Reading a nanobody interface on guanylate kinase

An aspartate on a surface loop of a eukaryotic guanylate kinase offers both a negative charge and a backbone for hydrogen bonding, and the starting nanobody gathers all three binding loops around it. All structures and binding effects here are computed, not measured, and may be mistaken.

The target: MDPKKIIGLIAGTTKNKLPRPIVLNGPSGCGKSTLTNQLMKRFPDLFAFSISHTTRSPRKGEVNGVDYHFISKEQFKQDIEDNKFVEYAEVHGNFYGTSIQSIKDVREKGQIPILDINLDGGQSVVKAKLNPILIFVNAPSWEILERRLTNRGTETKEQIKRRLETAKEEIEWVKNNPKFHHLHLINNLLEDAVDELQETVQSEIDLVTKN

The starting nanobody: QVQLVESGGGLVQAGDSLRLSCAASGRDFSRFAMGWFRQALGKEREFVAVILGRDGKTYYTDSVKGRFTISRDNAKNTVYLQMNSLKPEDTAVYYCARAYNSGSARVTNPERLAYWGQGTQVTVSS

Backbone model:
């Protein structure tokens, strides 16, 4: 137990004007990855993803310290008790989490953290008082989103159905909680969407590029 | 605009060594993670090795650990892949890539790399 020590590390950096973490939410197929790649291309070395922790075993081709920090369940539970996670969840018998240290590691390099977490994770980051910039990305219409998911050609009909159901749940939640996200972004024309994303995070870009 | 040019590929025998080079254009080369990927015929492009910007830490896919070494020369804006004890399974087109930043996060996923070279063929005969 040392919530003051954890808060002091985060609060000290916030008081010293450290960059707010960025959370992009939105349904699969709305173009979140393309948007983040374009933003990162415009601003080389200013943004970085935090590396999550997980208790599952590495899959073929995954690398510790790159894809995840792969740790044991016992270590993960100890880290929970030591208040090392901003957010965590259990999924299919394995834990996933975002550590305070992973965010700090990005900030120590003078970079703006991007958190690859879902809506529930975003709520936890707010509760942890990390003051995230929360962005919800959507396609211009449900029909366009459905076509983008169906036309990928890489997934079964069952996988597509599950993604569409998850998308409906996320969109409905956001409709019922319209003030949760700082930006509701419609990804229609990529260049315009990236401009709008950039404008929303411009204060953080200015912060890390000014001494 | 960053350009990456690979060289050093060729036909070799199993057990031989090769050294691949990747010359990078653009400013601030030392700040960016640089990686090597490969694509065998009929397969997806796969991660081989990365060397981080700033601290120079390296990571490798399991199948090449102990045989391949990634390194960089920041004065020459060049990254290298020293490939020892080559096997027929190493036969592929080898690509140099540059990340968006200095770090390791997500760089095993080809979609997260910012710039790519044209590739150089390595063929290892038995």
């Amino acid at each position: 137990m040392d919530p003051k020590k954890i808060i002091g590390l985060i609060a000290g950096t916030t008081k010293n004007k450290l960059p707010r973490p960025i959370v992009l939410n939105g349904p699969s197929g709305c173009g979140k990855s393309t948007l983040t790649n374009q933003l990162m291309k415009r601003f080389p070395d200013l943004f970085a993803f935090s590396i999550s922790h997980t208790t599952r075993s590495p899959r073929k081709g995954e690398v510790n310290g790159v894809d995840y920090h792969f740790i044991s369940k016992e270590q993960f539970k100890q880290d929970i008790e030591d208040n090392k996670f901003v957010e965590y969840a259990e999924v299919h018998g394995n834990f996933y989490g975002t550590s305070i240290q992973s965010i700090k590691d990005v900030r120590e390099k003078g970079q703006i953290p991007i958190l690859d977490i879902n809506l529930d994770g975003g709520q936890s980051v707010v509760k942890a008082k990390l003051n995230p910039i929360l962005i919800f990305v959507n396609a211009p219409s449900w029909e366009i989103l459905e076509r983008r998911l169906t036309n990928r050609g890489t997934e079964t009909k069952e996988q597509i159905k599950r993604r569409l159901e998850t998308a409906k749940e996320e969109i409905e939640w956001v409709k019922n909680n319209p003030k949760f996200h700082h930006l509701h972004l419609i990804n229609n024309l990529l260049e315009d969407a990236v401009d709008e994303l950039q404008e929303t995070v411009q204060s953080e870009i200015d912060l890390v590029t000014k001494n | 605009q960053v350009q990456l040019v690979e060289s050093g590929g060729g036909l070799v025998q199993a057990g031989d060594s090769l050294r691949l080079s990747c010359a990078a254009s653009g400013r601030d080369f030392s700040r960016f993670a640089m990686g090597w990927f490969r694509q065998a015929l009929g397969k997806e492009r796969e991660f081989v090795a990365v060397i981080l910007g700033r601290d120079g830490k390296t990571y490798y896919t399991d199948s090449v650990k102990g045989r391949f070494t990634i390194s960089r020369d920041n004065a020459k804006n060049t990254v290298y892949l020293q490939m020892n004890s080559l096997k027929p399974e190493d036969t592929a087109v080898y690509y140099c890539a540059r990340a968006y930043n200095s770090g390791s996060a997500r760089v095993t996923n080809p979609e997260r790399l910012a710039y790519w070279g044209q590739g150089t063929q390595v063929t290892v005969s038995s």

Numbering runs sequentially along each chain. The aspartate is target D45, which forms salt bridges with binder R31 in CDR1 and R54 in CDR2. CDR3 also reaches a target helix bearing N37, M40 and K41, strand residue F49, and a loop around V66. Each candidate is built on the current lead, initially the starting design, and its substitutions stay only if it outperforms that lead.

Is R54F/A105R a predicted improvement over the current lead?

Result: No, it is a large step backward. The complex cannot be modelled reliably. The change removes the binder's R54 salt bridge and puts a long, charged side chain in CDR3 where A105 sits against target F49 and I51. Crowding there is plausible, though neither substitution is tested alone.

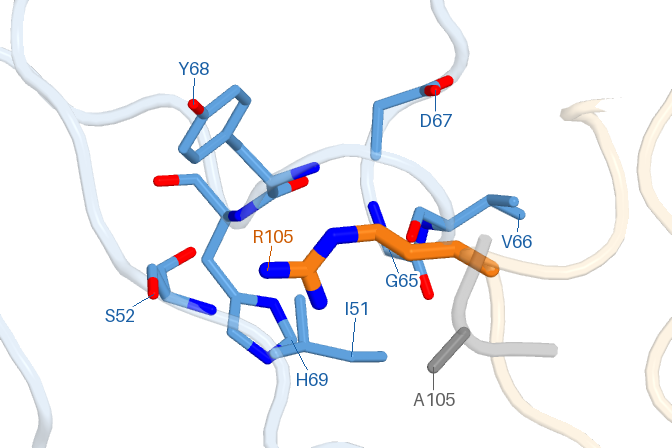
A105R laid onto the earlier pose near target I51, V66 and D67, with the old side chain gray, the new one orange and target residues blue. Throughout, dashed lines are the polar contacts of just the one model drawn; the text goes by what most predictions agree on, which may be fewer bonds.

True or false: with F32W/S104A, the nanobody is predicted to bind less well than the current lead.

Result: True, predicted binding weakens. In CDR1, F32 rests on target P44 and D45, whereas the larger tryptophan keeps only P44. In CDR3, alanine still meets target V66 but lacks the hydroxyl of S104, and the hydrogen bond to the target's G65 backbone disappears. Either loss could matter.

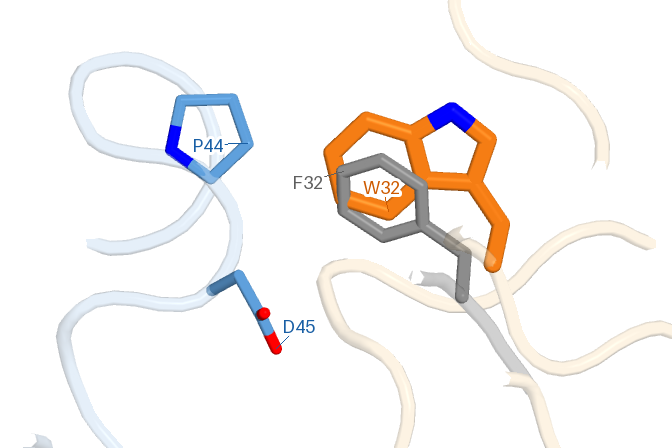
F32W beside target P44 and D45.

Imagine a version differing only by K57G/P110G. How would its predicted affinity compare?

Result: Much lower. Neither binder position, in CDR2 and CDR3 respectively, holds a steady target contact before or after, so contacts do not explain it. Glycine allows more backbone freedom, which may loosen the loops.

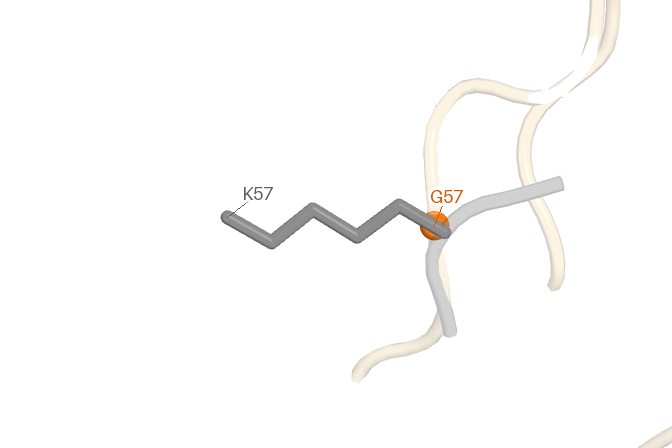
K57G, with no target residue close enough to draw.

Assume S104F/R112I is introduced. Is binding predicted to drop?

Result: Yes, steeply. No dependable binding arrangement emerges. Besides the S104 hydroxyl, CDR3 gives up R112, which hydrogen-bonds to target T36 and N37 and lies against F49. Neither hydrophobic replacement can make side-chain hydrogen bonds, a possible cause.

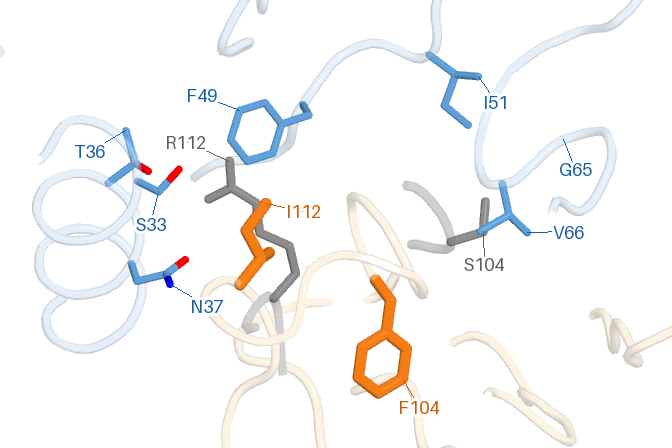
S104F/R112I laid onto the earlier pose near target T36, N37, F49, G65 and V66.

Does F32Y/G103V improve on the current lead in the prediction?

Result: No, it falls far behind. Its placement on the target is uncertain. Tyrosine adds a hydroxyl to the ring that meets target P44 and D45, while valine adds branched bulk where CDR3 glycine only grazes target K109. Either might disturb the fit.

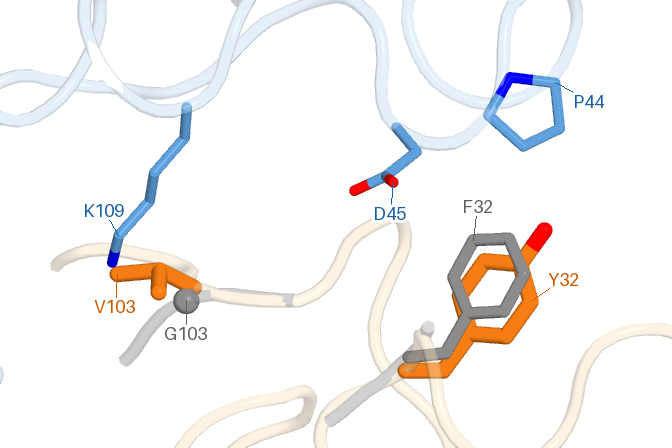
F32Y/G103V with target P44, D45 and K109.

True or false: R31Q/Y115R leaves the nanobody with weaker predicted binding.

Result: True, much weaker. Neutral glutamine cannot keep the R31 salt bridge and only brushes target D45, and binder F32 loses its D45 contact too. In CDR3, Y115 lies against target K41, but arginine finds no steady partner, perhaps because like charges repel.

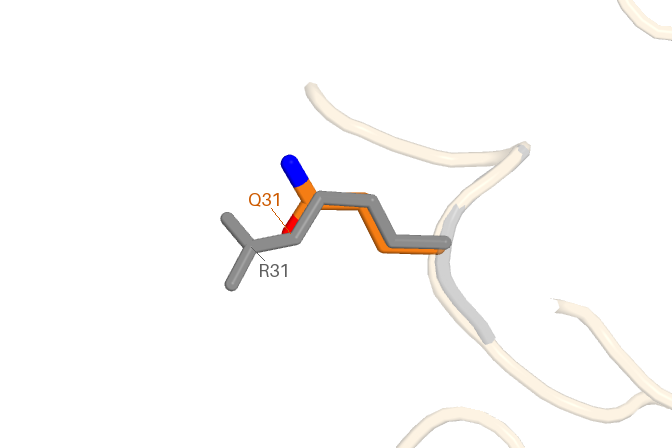
R31Q, with the old binder laid onto the new pose and no target residue close enough to draw.

Suppose only R106I/T108H changes. Where does the computed affinity land?

Result: Far below the current lead's. The model finds no convincing complex. In the lead's CDR3, R106 lies against target F49, forms a salt bridge with D116 and bonds backbone to backbone with V66. T108 nestles against target V63 and V66 and hydrogen-bonds to D67. Branched isoleucine or bulkier histidine may fit poorly here.

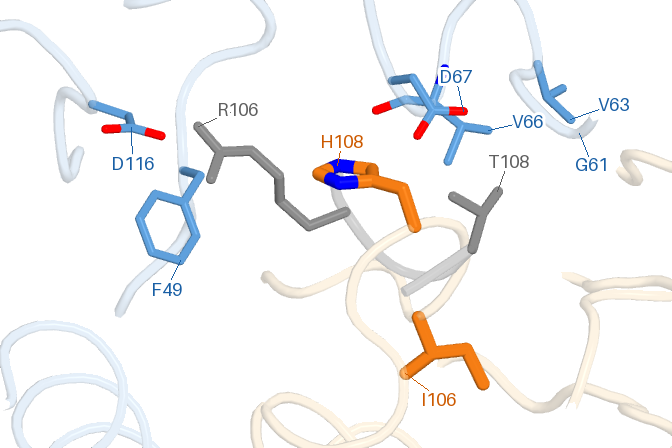
R106I/T108H laid onto the earlier pose near target F49, V63, V66, D67 and D116.

With R54M/Y100H in place, is binding predicted to drop?

Result: No, it is predicted to rise, and this candidate becomes the current lead. Methionine gives up the salt bridge to target D45 and has no steady contact, so that bridge appears dispensable. In CDR3, histidine preserves tyrosine's contacts with target N37, M40 and K41 and its backbone bond to D45. Binder R112 now touches target S33, and the backbone of binder A114 bonds to K41. A smaller ring may let CDR3 settle against the helix, but the credit belongs to the pair.

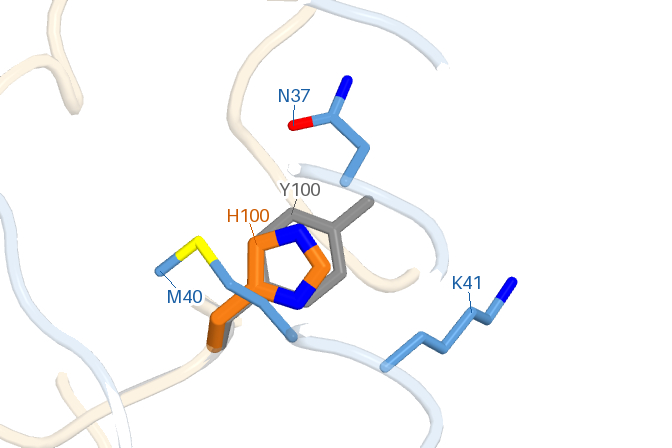
Y100H against target N37, M40 and K41.

Is R98P/R106Y predicted to be an improvement on this new lead?

Result: No, it is a major setback. The modelled placement is unreliable. Binder R98 only skims target P44, but proline restricts the backbone and could distort the base of CDR3. Tyrosine also removes the charge that pairs with target D116, so the cause stays open.

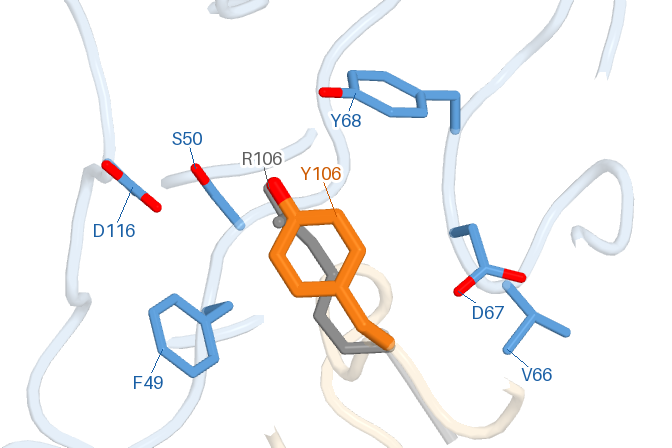
R106Y near target F49, V66, D67 and D116.

True or false: with Y59F/R106F, predicted binding no longer matches the current lead's.

Result: False, it is about the same, and the lead stands. In CDR2, F59 meets target V63 and V66 as tyrosine does, suggesting that the ring is what counts. F106 loses the salt bridge but still lies against target F49 and D116, keeps the V66 backbone bond and adds contact with D67. Binder H100 gains a hydrogen bond to target N37, while R112 loses its own and S102 loses its backbone bond to D45. Position 106 apparently can do without a charge.

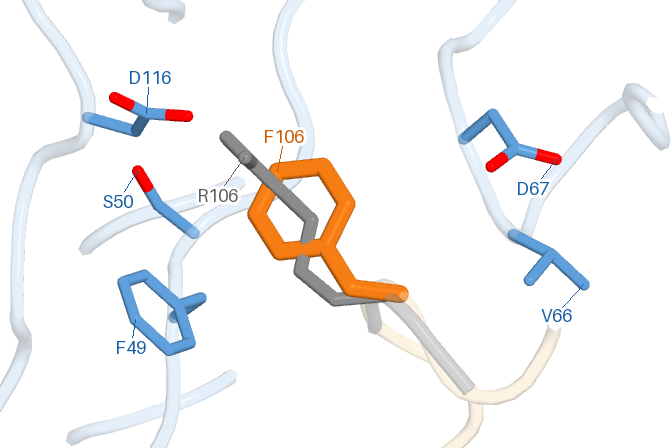
R106F near target F49, V66, D67 and D116.

Picture the current lead with S102V/R112I. How would its predicted affinity compare?

Result: Far lower. No trustworthy complex forms in the model. Valine adds branching where the backbone of CDR3 residue S102 bonds to target D45, and isoleucine cannot reproduce arginine's hydrogen bonds to the target helix. Both R112I candidates fare badly, casting suspicion on that substitution without isolating it.

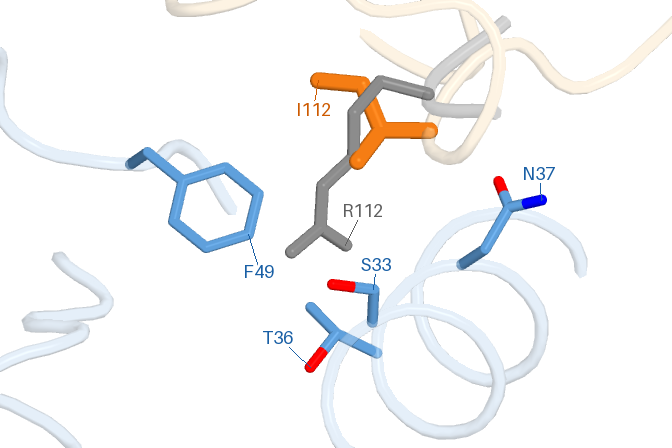
R112I near target S33, T36, N37 and F49.

Assume H100Y/S104N is introduced. Is binding expected to fall?

Result: Yes, sharply. The restored tyrosine keeps histidine's contacts, but binder A114 loses its bond to target K41, and binder F32 loses touch with D45. Asparagine retains the hydrogen bond to target G65 but not the contact with V66. This fits a preference for histidine at 100, serine at 104, or both.

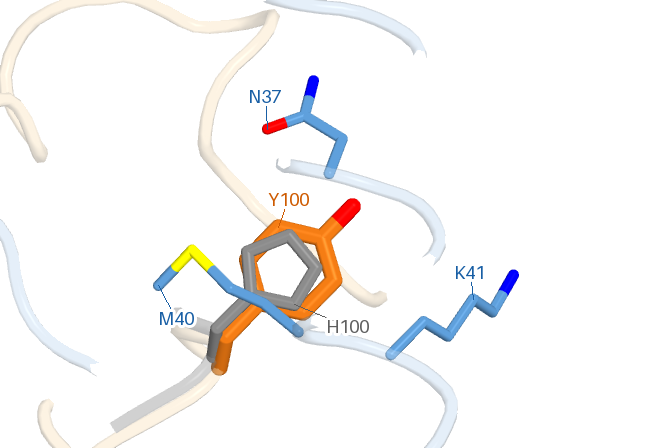
H100Y against target N37, M40 and K41.

Would V107D/Y115F be a predicted advance over the current lead?

Result: No, a large retreat. Where it would sit is unclear. Binder V107 makes only glancing contact with target V66, but a charge here might unsettle CDR3. Phenylalanine keeps the ring that meets target K41 and drops its hydroxyl. The lead's contacts offer no clear explanation.

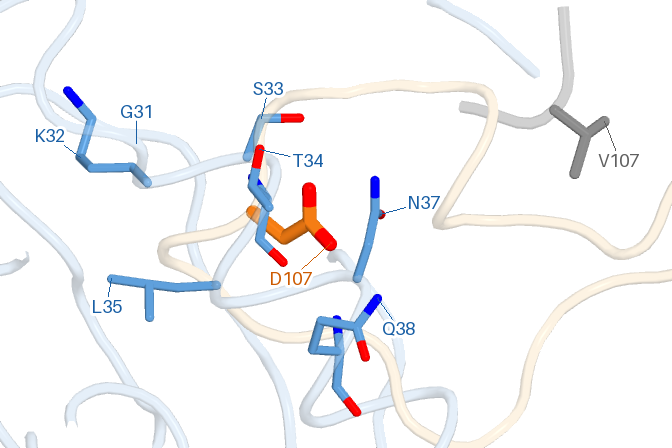
V107D laid onto the earlier pose near target K32, S33, T34 and N37.

True or false: F32H/E111L lowers predicted binding.

Result: True, by a wide margin. Histidine, like tryptophan earlier, keeps target P44 but loses D45, suggesting that phenylalanine fits this spot best. Leucine in CDR3 preserves the backbone bond to target N37, although removing glutamate's charge may have costs that contacts do not reveal.

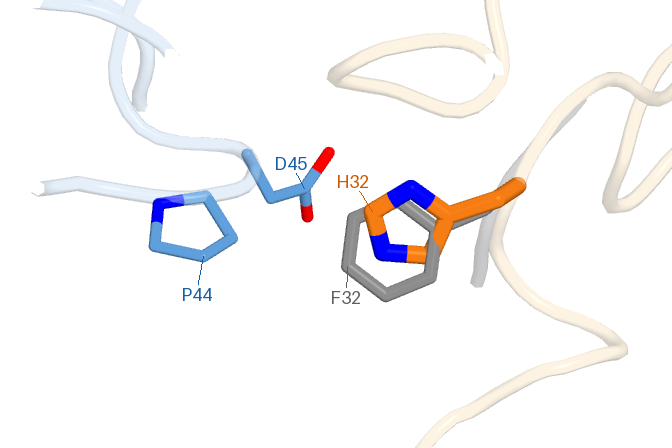
F32H beside target P44 and D45.

Imagine a version differing only by S102R/R106K. How would its modelled affinity compare?

Result: Higher, so it becomes the current lead. R102 keeps the backbone bond to target D45, adds a salt bridge to it and reaches target K109. K106 preserves arginine's contacts, including the D116 salt bridge. Binder R112 trades its hydrogen bond to target T36 for one to S33. The added charge pair is a plausible source of the gain, though the substitutions are only tested together.

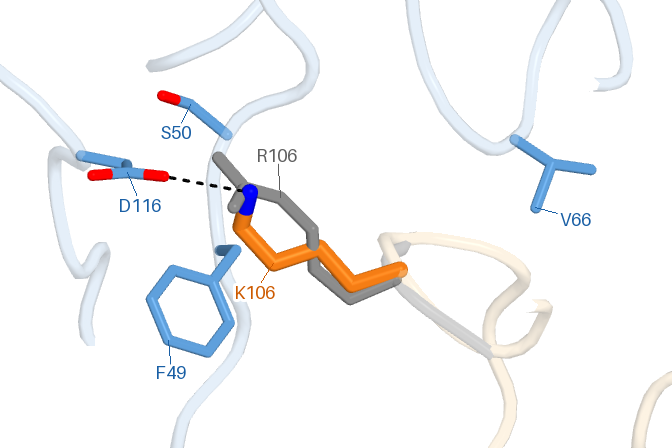
R106K near target F49, V66 and D116.

The best design overall carries R54M/Y100H/S102R/R106K. It is predicted to bind far better than the start, with a confidently modelled interface.

Its sequence: QVQLVESGGGLVQAGDSLRLSCAASGRDFSRFAMGWFRQALGKEREFVAVILGMDGKTYYTDSVKGRFTISRDNAKNTVYLQMNSLKPEDTAVYYCARAHNRGSAKVTNPERLAYWGQGTQVTVSS

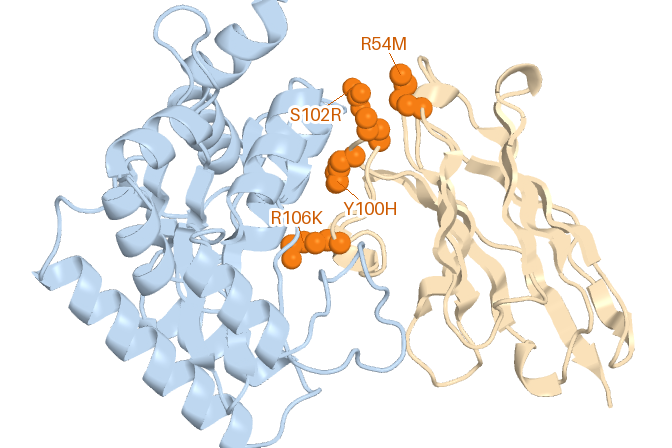
The final complex, with the target pale blue, the binder pale orange and side chains that differ from the start as orange spheres.

What does this target want? The predictions favor surrounding target D45 with arginines at binder 31 and 102, phenylalanine at 32, and backbone bonds from 100 and 102, while 54 needs no charge. Along the target helix, they favor histidine at binder 100, a long hydrogen-bond donor such as arginine at 112, and tyrosine at 115. Near target F49 and the V66 loop, they favor small residues at binder 104, 105 and 108, with hydroxyls at 104 and 108, and an aromatic ring at 59. Lysine at binder 106 suits target D116, though phenylalanine appears tolerated.

With the caution that every substitution comes paired, the predictions argue against enlarging those small CDR3 residues, replacing F32, making 112 hydrophobic, or introducing glycine or proline into the loops, even where the side chain has little contact with the target.